The target is an ABM domain-containing protein: MIIIHAHLQVKPDQEQAFLEATKVLIPATRNEEGNISYDLAKSTEREHHYTMIELWKDEAATASHNASAHFQAFVQQAAAFMAAPMNVEVFAGEAVKH

The starting binder is a nanobody, numbered sequentially along its chain: EVQLVESGGGLVQAGGSLRLSCAASGFTFSFSDFGWYRQAPGKQRVVVASIAYWGTTDYPDSVKGRFTISRDNAKNTVYLQMNSLKPEDTAVYYCAKLSNYDHKADHWGQGTQVTVSS

Modelled complex:
């Protein structure tokens, strides 16, 4: 299982556009074969800071996601709404109780 | 241990092409970001291409349209295709692994010399 935390710092004046773009991205990503979960979280302490919390079956599933039309469309828009480069943490592991 | 080994440098005439390779080991290649940098004599090392692990590339205007960074995750290798080379492209070229936190180079190869003759 691949675990991804993608940290997103959004320009204040682009935050609504960012949220609208994620409304397209999230459902399309959840329909991918290898996606286990895909959740956008907002920081309670850091204004305009979000984390996409992602669980994928394997590395091949992440490669398919990166090549997908919905992810590529999102990435093309990201230059307009991001205040800083995306910070991405990647882990490999399994659920403890499963 | 992180290791990056560049190859493919050499002497080429202006207008020519070279392809540089960077063999990587000691870390998970498929989730790493990479850059190619160059350092001309007496100058600072500067970025000429970058690639995110999800595939997005970036280039300074000085090389855009002439240089292409790519990656082959199956071979743990990063490439730099350099076309329409100019004498001002003469430099030592370095492969770098970029930090996921600030996108700055945190590990470097030893470099490969590229010399473009007029």
């Amino acid at each position: 299982m691949i675990i991804i935390h993608a940290h997103l710092q959004v320009k204040p004046d682009q935050e609504q556009a960012f949220l609208e773009a994620t409304k397209v991205l999230i459902p399309a990503t959840r329909n991918e074969e290898g996606n286990i979960s895909y959740d956008l979280a907002k920081s309670t302490e850091r204004e305009h800071h979000y984390t996409m919390i992602e669980l994928w079956k394997d590395e091949a599933a992440t490669a398919s996601h990166n090549a997908s039309a919905h992810f590529q469309a999102f990435v093309q828009q990201a230059a307009a709404f991001m205040a800083a480069p995306m910070n991405v943490e990647v882990f490999a592991g399994e659920a403890v109780k499963h | 241990e992180v290791q990056l080994v560049e190859s493919g440098g050499g002497l080429v005439q202006a207008g020519g092409s070279l392809r540089l390779s960077c063999a990587a080991s000691g870390f998970t290649f498929s989730f790493s970001d990479f850059g190619w940098y160059r350092q001309a004599p007496g100058k600072q090392r500067v970025v000429v291409a970058s690639i995110a692990y999800w595939g997005t590339t970036d280039y300074p205007d000085s090389v855009k349209g002439r240089f292409t960074i790519s990656r082959d995750n199956a071979k743990n290798t990063v490439y730099l295709q350099m076309n329409s080379l100019k004498p001002e492209d003469t430099a030592v070229y370095y492969c770098a692994k970029l930090s996921n936190y600030d996108h700055k180079a945190d590990h470097w190869g030893q470099g490969t010399q590229v010399t473009v003759s007029s």

All structures and binding outcomes here are computed predictions, not measurements.

The first mutant pairs F31R with Y101A. Binder Phe31 rests against target Ile2, Glu59, Thr62 and Val90, while the backbone of binder Tyr101 hydrogen-bonds to target Asn87. Is binding preserved?

Prediction: No, it is greatly reduced. The mutant cannot be placed reliably on the target. A charge beside Ile2 and Val90 is probably unwelcome, but either change could be responsible. The starting design remains the template, the best design so far, on which the next mutant is built.

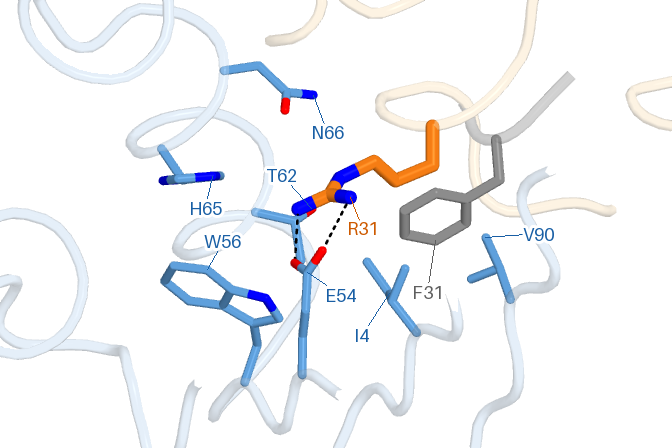
F31R near target Ile4, Thr62, Asn66 and Val90, with the old side chain gray, the new one orange and target residues blue. In every panel, a dashed line is a polar contact in that particular model; the text goes by what most predictions agree on, which may be fewer bonds.

Binder Asp33, in CDR1, has no steady contact with the target. Relative to the template, is the D33S mutant a tighter or a looser binder?

Prediction: Tighter. Ser33 makes no steady contact either, so the effect is probably indirect. Binder Tyr53 gains target Val90, and binder Asn100 now lies against target Val88 and forms a backbone-to-backbone hydrogen bond with it, although binder Trp54 loses target Asn66. D33S joins the template.

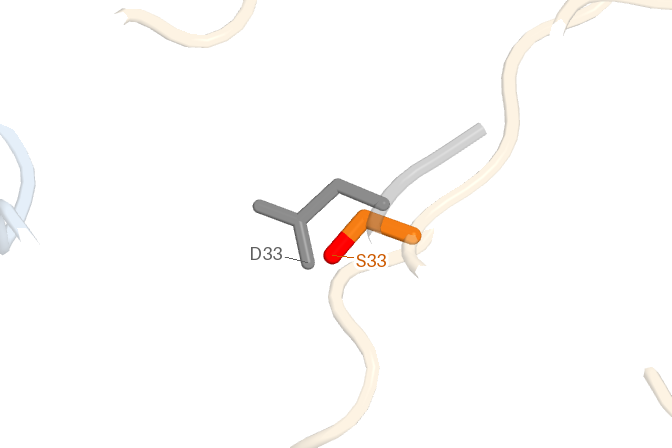
D33S, with no target residue close enough to draw.

Y53F removes the hydroxyl from binder Tyr53, a CDR2 residue lying against target Val88 and Val90. Does binding rise?

Prediction: No, it falls. Phe53 keeps both valines, but binder Asn100 no longer nestles against Val88. The contacts at position 53 itself do not explain the decline. Tyr53 stays.

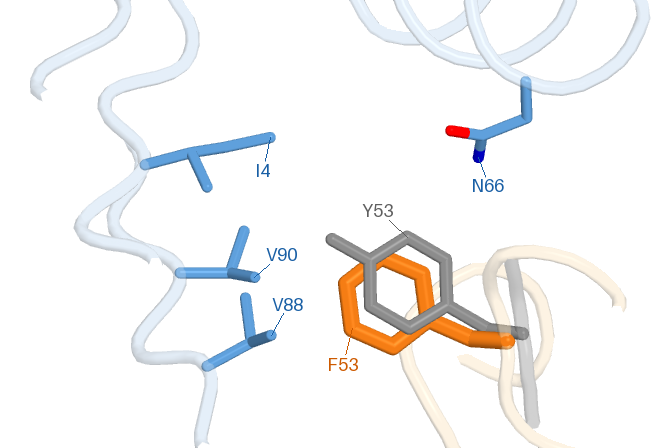
Y53F beside target Ile4, Asn66, Val88 and Val90.

Binder Phe31 touches target Ile2, Glu59, Thr62 and Val90, and binder Tyr101 now touches target His7, Asn87 and Glu89. How would F31Y with Y101F change the interaction?

Prediction: It would weaken it greatly. Tyr31 hydrogen-bonds to Thr62 but loses Ile2. Phe101 retains only Glu89 and the backbone bond to Asn87, and binder Tyr53 loses Val90. The new hydrogen bond apparently cannot repay the poorer fit, and both changes are dropped.

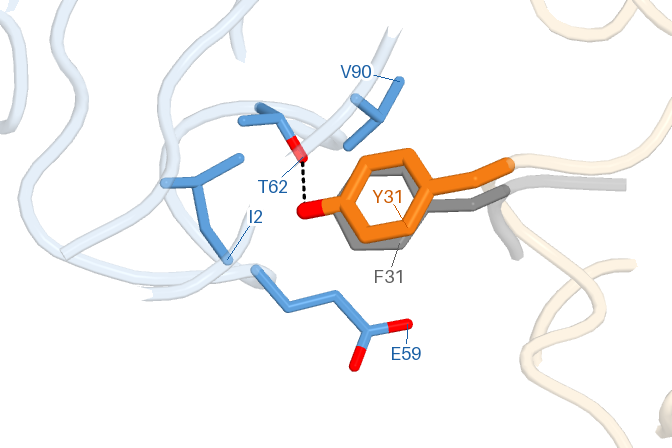
F31Y beside target Ile2, Glu59, Thr62 and Val90.

Binder Trp54 sits against target Phe71, Met86 and Val88, while binder Asn100, in CDR3, pairs with the Val88 backbone. Is binding preserved with W54P and N100Y together?

Prediction: No, it is sharply reduced, and no dependable complex emerges. Proline removes a broad hydrophobic surface, and tyrosine may crowd the backbone pairing, but their effects cannot be separated here. Neither is kept.

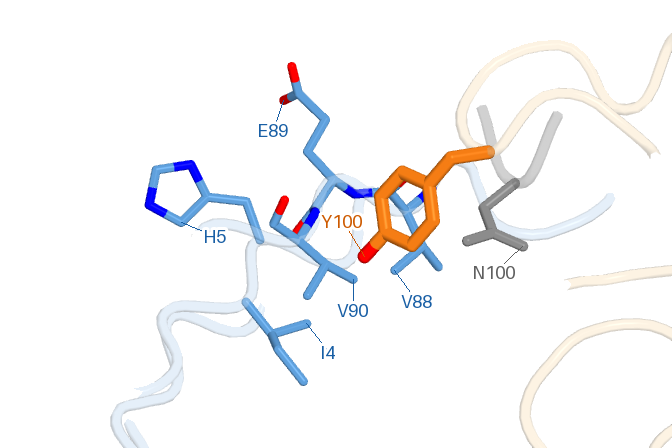
N100Y, with the mutant laid onto the template's pose, near target Ile4, His5, Val88, Glu89 and Val90.

F31S puts a small polar side chain where binder Phe31 meets target Ile2, Glu59, Thr62 and Val90. Is this mutant tighter or looser than the template?

Prediction: Much looser. Its position on the target becomes uncertain. This single change suggests that Ile2 and Val90 need hydrophobic cover, which serine cannot supply. Phe31 stays.

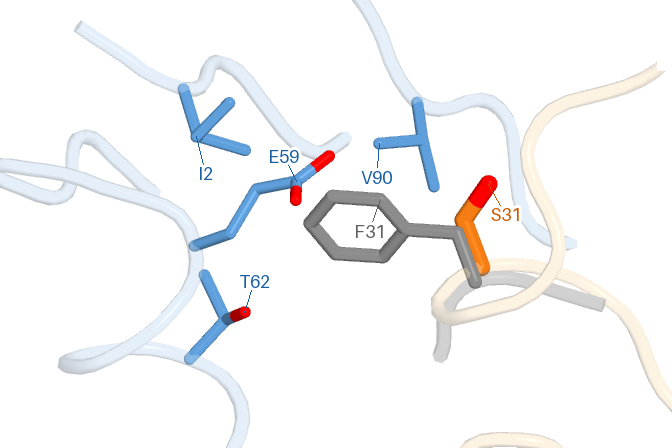
F31S beside target Ile2, Glu59, Thr62 and Val90.

Binder Thr28, in CDR1, only grazes Glu59 on a target helix. Does binding rise after T28D?

Prediction: No, it falls. Asp28 brings a negative charge close to that of Glu59, so repulsion is the likely cause. The template keeps Thr28.

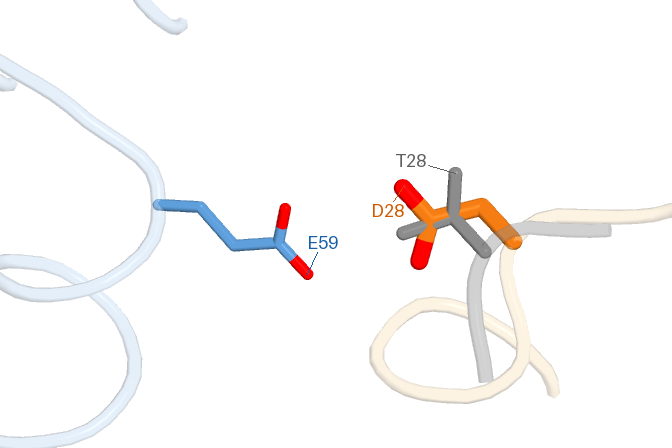
T28D beside target Glu59.

The ring of binder Tyr53 lies over target Val88 and Val90. How would Y53N change the interaction?

Prediction: It would weaken it severely. No reliable binding arrangement is found, probably because a short polar amide is a poor partner for two hydrophobic valines. The change is discarded.

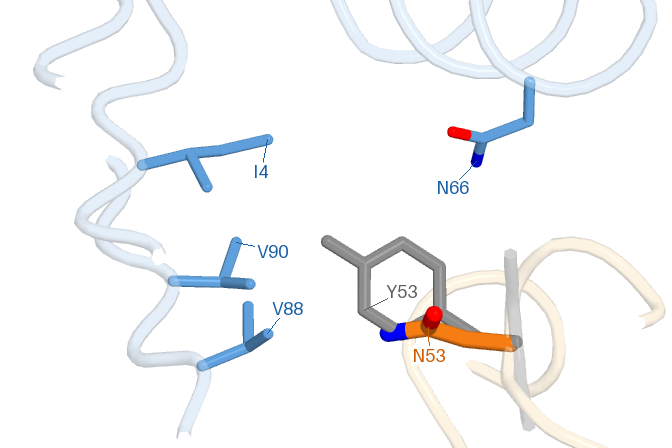
Y53N, with the mutant laid onto the template's pose, near target Ile4, Asn66, Val88 and Val90.

Binder Phe31 contacts target Ile2, Glu59, Thr62 and Val90, whereas binder Ala52, in CDR2, has no steady target partner. Is binding preserved with F31L and A52M together?

Prediction: Preserved and improved. Leu31 covers Ile2 and Val90, and Met52 makes no lasting contact. Elsewhere, binder Thr28 settles against target Glu59, binder Tyr53 reaches target Asn66, and binder Tyr101 gains a backbone-to-backbone bond with target Val88. Leucine may preserve the hydrophobic cover while the loops reseat, though neither change can be credited alone. Both enter the template.

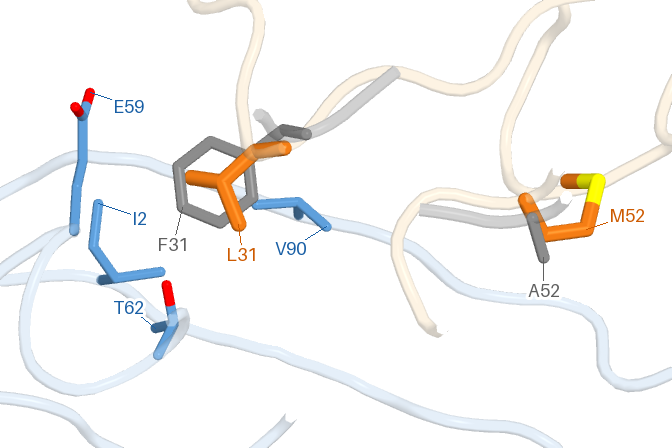
F31L and A52M, with target Ile2, Glu59, Thr62 and Val90.

Binder Tyr53 now touches target Asn66 as well as Val88 and Val90. Is the Y53L mutant a tighter or a looser binder than the template?

Prediction: Far looser. Leu53 leaves both valines and merely brushes Asn66. Binder Tyr101 loses target His7 and its backbone bond with Val88, and binder His103 comes away from target Pro85. Being hydrophobic seems insufficient here, and the reach of a flat ring may help seat CDR3 too. The template is unchanged.

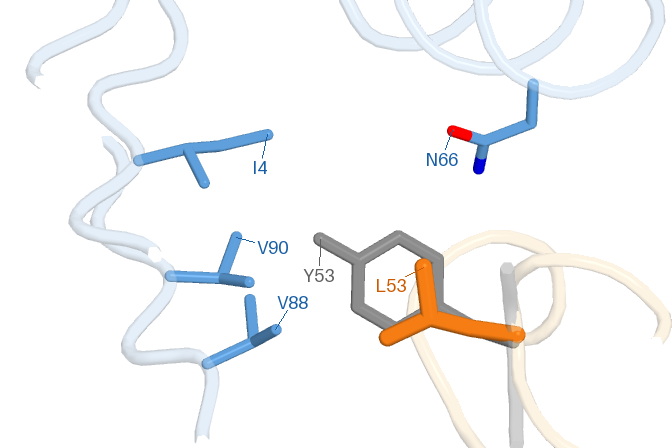
Y53L beside target Ile4, Asn66, Val88 and Val90.

N100R places a long, positively charged side chain where binder Asn100 rests against target Val88 and pairs with its backbone. Does binding rise?

Prediction: No, it falls steeply. The mutant has no well-defined place on the target. Where two backbones approach this closely, there is probably too little room for arginine. Asn100 stays.

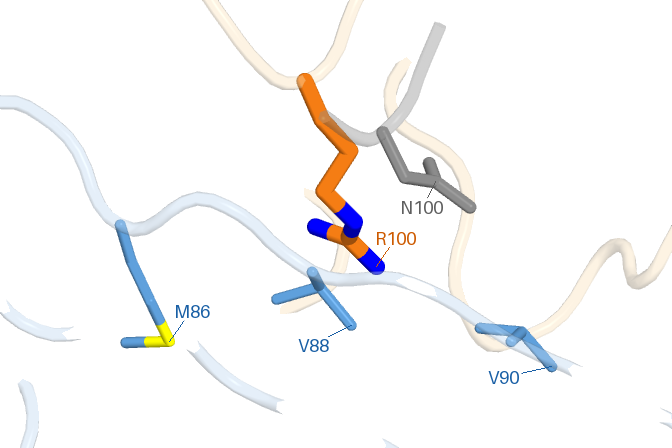
N100R near target Met86, Val88 and Val90.

Y53F comes up again, now on a template carrying Leu31 and Met52, in which binder Tyr53 meets target Asn66, Val88 and Val90. How would it change the interaction?

Prediction: It would strengthen it. Phe53 holds both valines, and its backbone hydrogen-bonds to Asn66. The same change is unfavorable on the earlier template, so F31L and A52M have presumably altered how this loop sits. A change's value can depend on its neighbors. Y53F is carried forward.

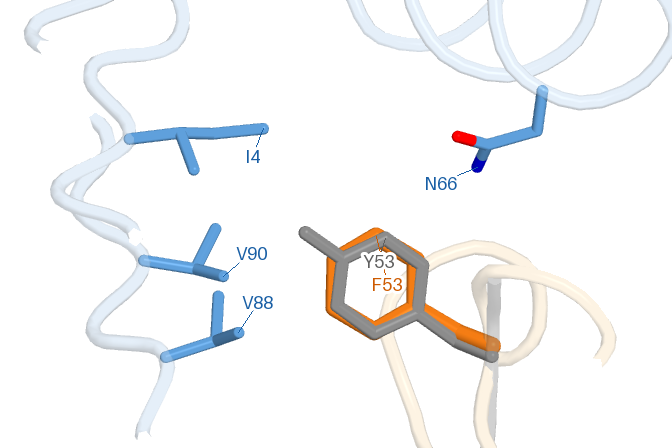
Y53F beside target Ile4, Asn66, Val88 and Val90.

Binder Tyr101 lies against target His7, Asn87 and Glu89, and its backbone bonds to Asn87 and Val88. Is binding preserved in the Y101L mutant?

Prediction: No, it is much reduced. Leu101 only skims Asn87, Val88 and Glu89, and both hydrogen bonds disappear. The tyrosine side chain probably holds the backbone where those bonds can form. Tyr101 is retained.

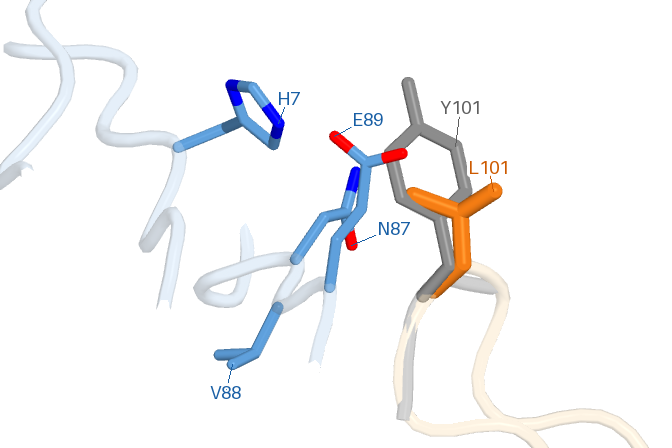
Y101L beside target His7, Asn87, Val88 and Glu89.

Binder Ser99, in CDR3, makes no lasting contact with the target. Relative to the template, is the S99N mutant tighter or looser?

Prediction: Neither; the computed affinity is about the same. Asn99 also finds no regular partner, which fits a position outside the contact surface. The template keeps Ser99.

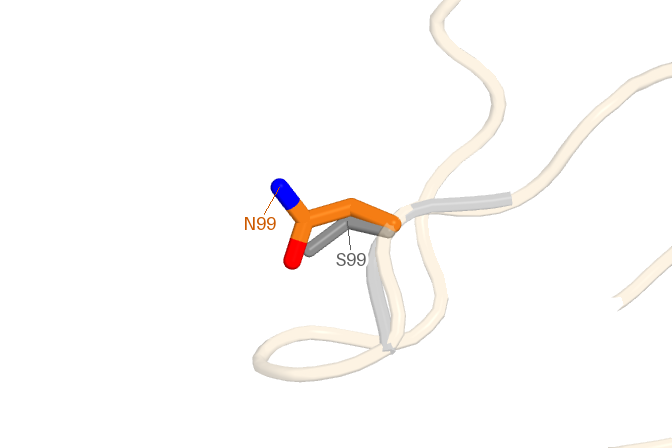
S99N, with no target residue close enough to draw.

W54L puts leucine where binder Trp54 spans target Phe71, Met86 and Val88. Does binding rise?

Prediction: No, it falls sharply, and the complex can no longer be modelled with confidence. Leucine is hydrophobic but probably too small to bridge Phe71 on the helix and Val88 on the strand. Trp54 stays.

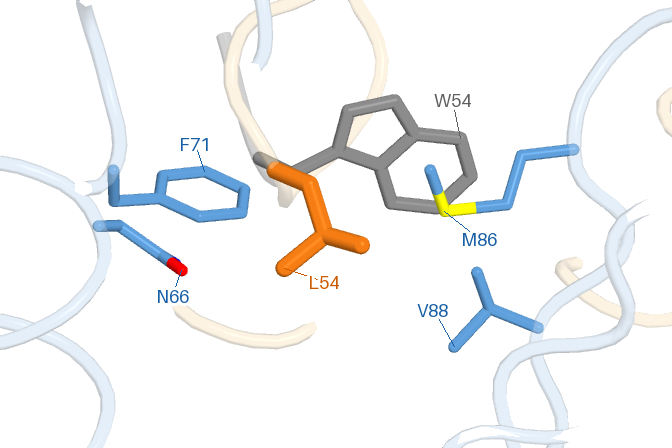
W54L beside target Asn66, Phe71, Met86 and Val88.

Binder Thr56, in CDR2, lightly brushes target Val75, and binder Ser99 has no regular target partner. How would T56V with S99D change the interaction?

Prediction: It would strengthen it. Val56 still only grazes Val75, and Asp99 makes no lasting contact, so the contacts do not explain the gain. Valine may suit a hydrophobic neighbor better than threonine does, but either change could be responsible. Both join the template.

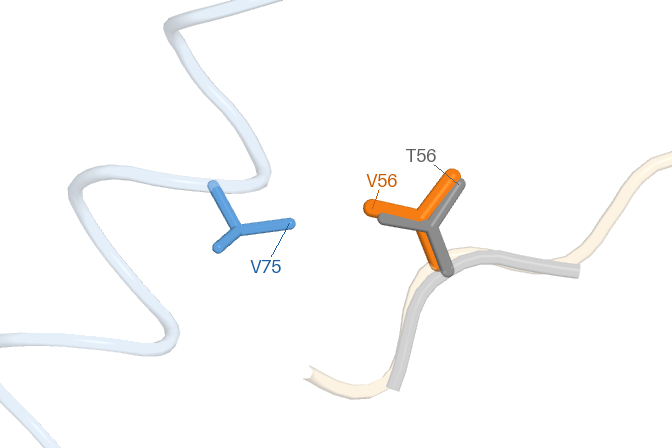
T56V beside target Val75.

Binder Trp54 covers target Phe71, Met86 and Val88, while binder His103, in CDR3, rests on target Pro85 and hydrogen-bonds to the Met86 backbone. Is binding preserved with W54F and H103L?

Prediction: No, it is heavily reduced. Phe54 keeps Phe71 and Met86 and gains target Asn66, but loses Val88. Leu103 scarcely reaches Pro85, and its side chain cannot hydrogen-bond. Binder Phe53 also loses its bond to Asn66. Both changes plausibly contribute, and neither is kept.

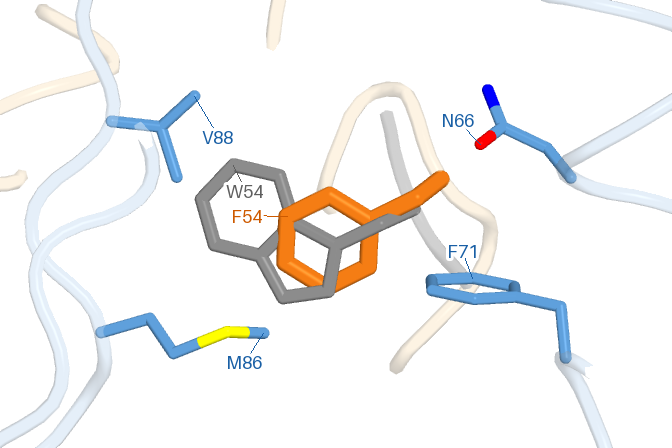
W54F beside target Asn66, Phe71, Met86 and Val88.

N100F puts an aromatic ring where binder Asn100 lies against target Val88, backbone bonded to backbone. Is this mutant tighter or looser than the template?

Prediction: Much looser, with no trustworthy placement on the target. As with arginine, and possibly tyrosine, bulk here probably obstructs the backbone pairing. Asn100 stays.

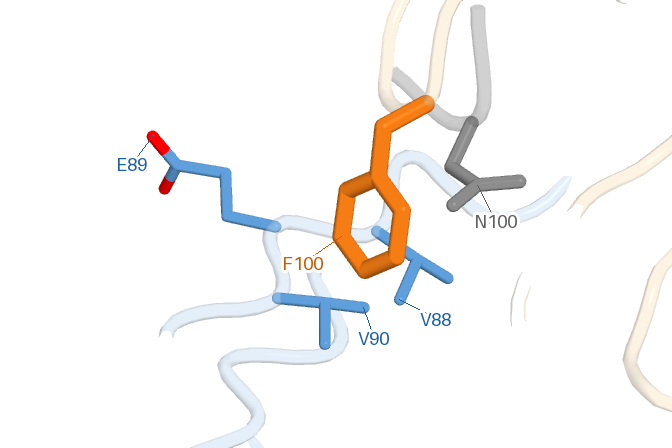
N100F, with the mutant laid onto the template's pose, near target Val88, Glu89 and Val90.

The best design overall carries F31L, D33S, A52M, Y53F, T56V and S99D. Its interface is modelled with confidence, and it is predicted to bind far better than the starting nanobody.

Its sequence is: EVQLVESGGGLVQAGGSLRLSCAASGFTFSLSSFGWYRQAPGKQRVVVASIMFWGVTDYPDSVKGRFTISRDNAKNTVYLQMNSLKPEDTAVYYCAKLDNYDHKADHWGQGTQVTVSS

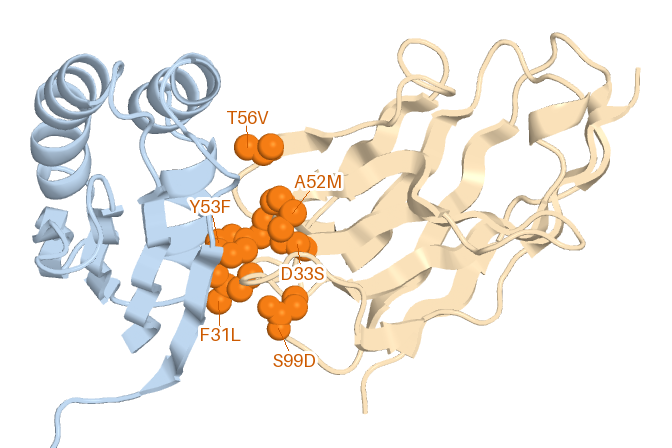
The whole final complex, with the target pale blue, the binder pale orange and the side chains that differ from the start as orange spheres.

The predictions favor a binder that covers the hydrophobic surface around target Val88 and Val90 and pairs with the backbone of that strand. Binder position 31 needs a hydrophobic side chain, leucine or phenylalanine, over target Ile2 and Val90. Position 53 needs an aromatic ring over the two valines, with the choice of phenylalanine or tyrosine depending on its neighbors. Position 54 does best with tryptophan across target Phe71, Met86 and Val88.

In the binder's CDR3, the predictions favor a compact Asn100 against target Val88, Tyr101 along target His7, Asn87 and Glu89, and probably His103 for its bond to the target's Met86 backbone. Positions without direct contacts, such as 33, can also offer gains. The things to avoid are polar or charged side chains at binder position 31, loss of the rings at 53, 54 or 101, bulk at 100, and a negative charge at 28 beside target Glu59.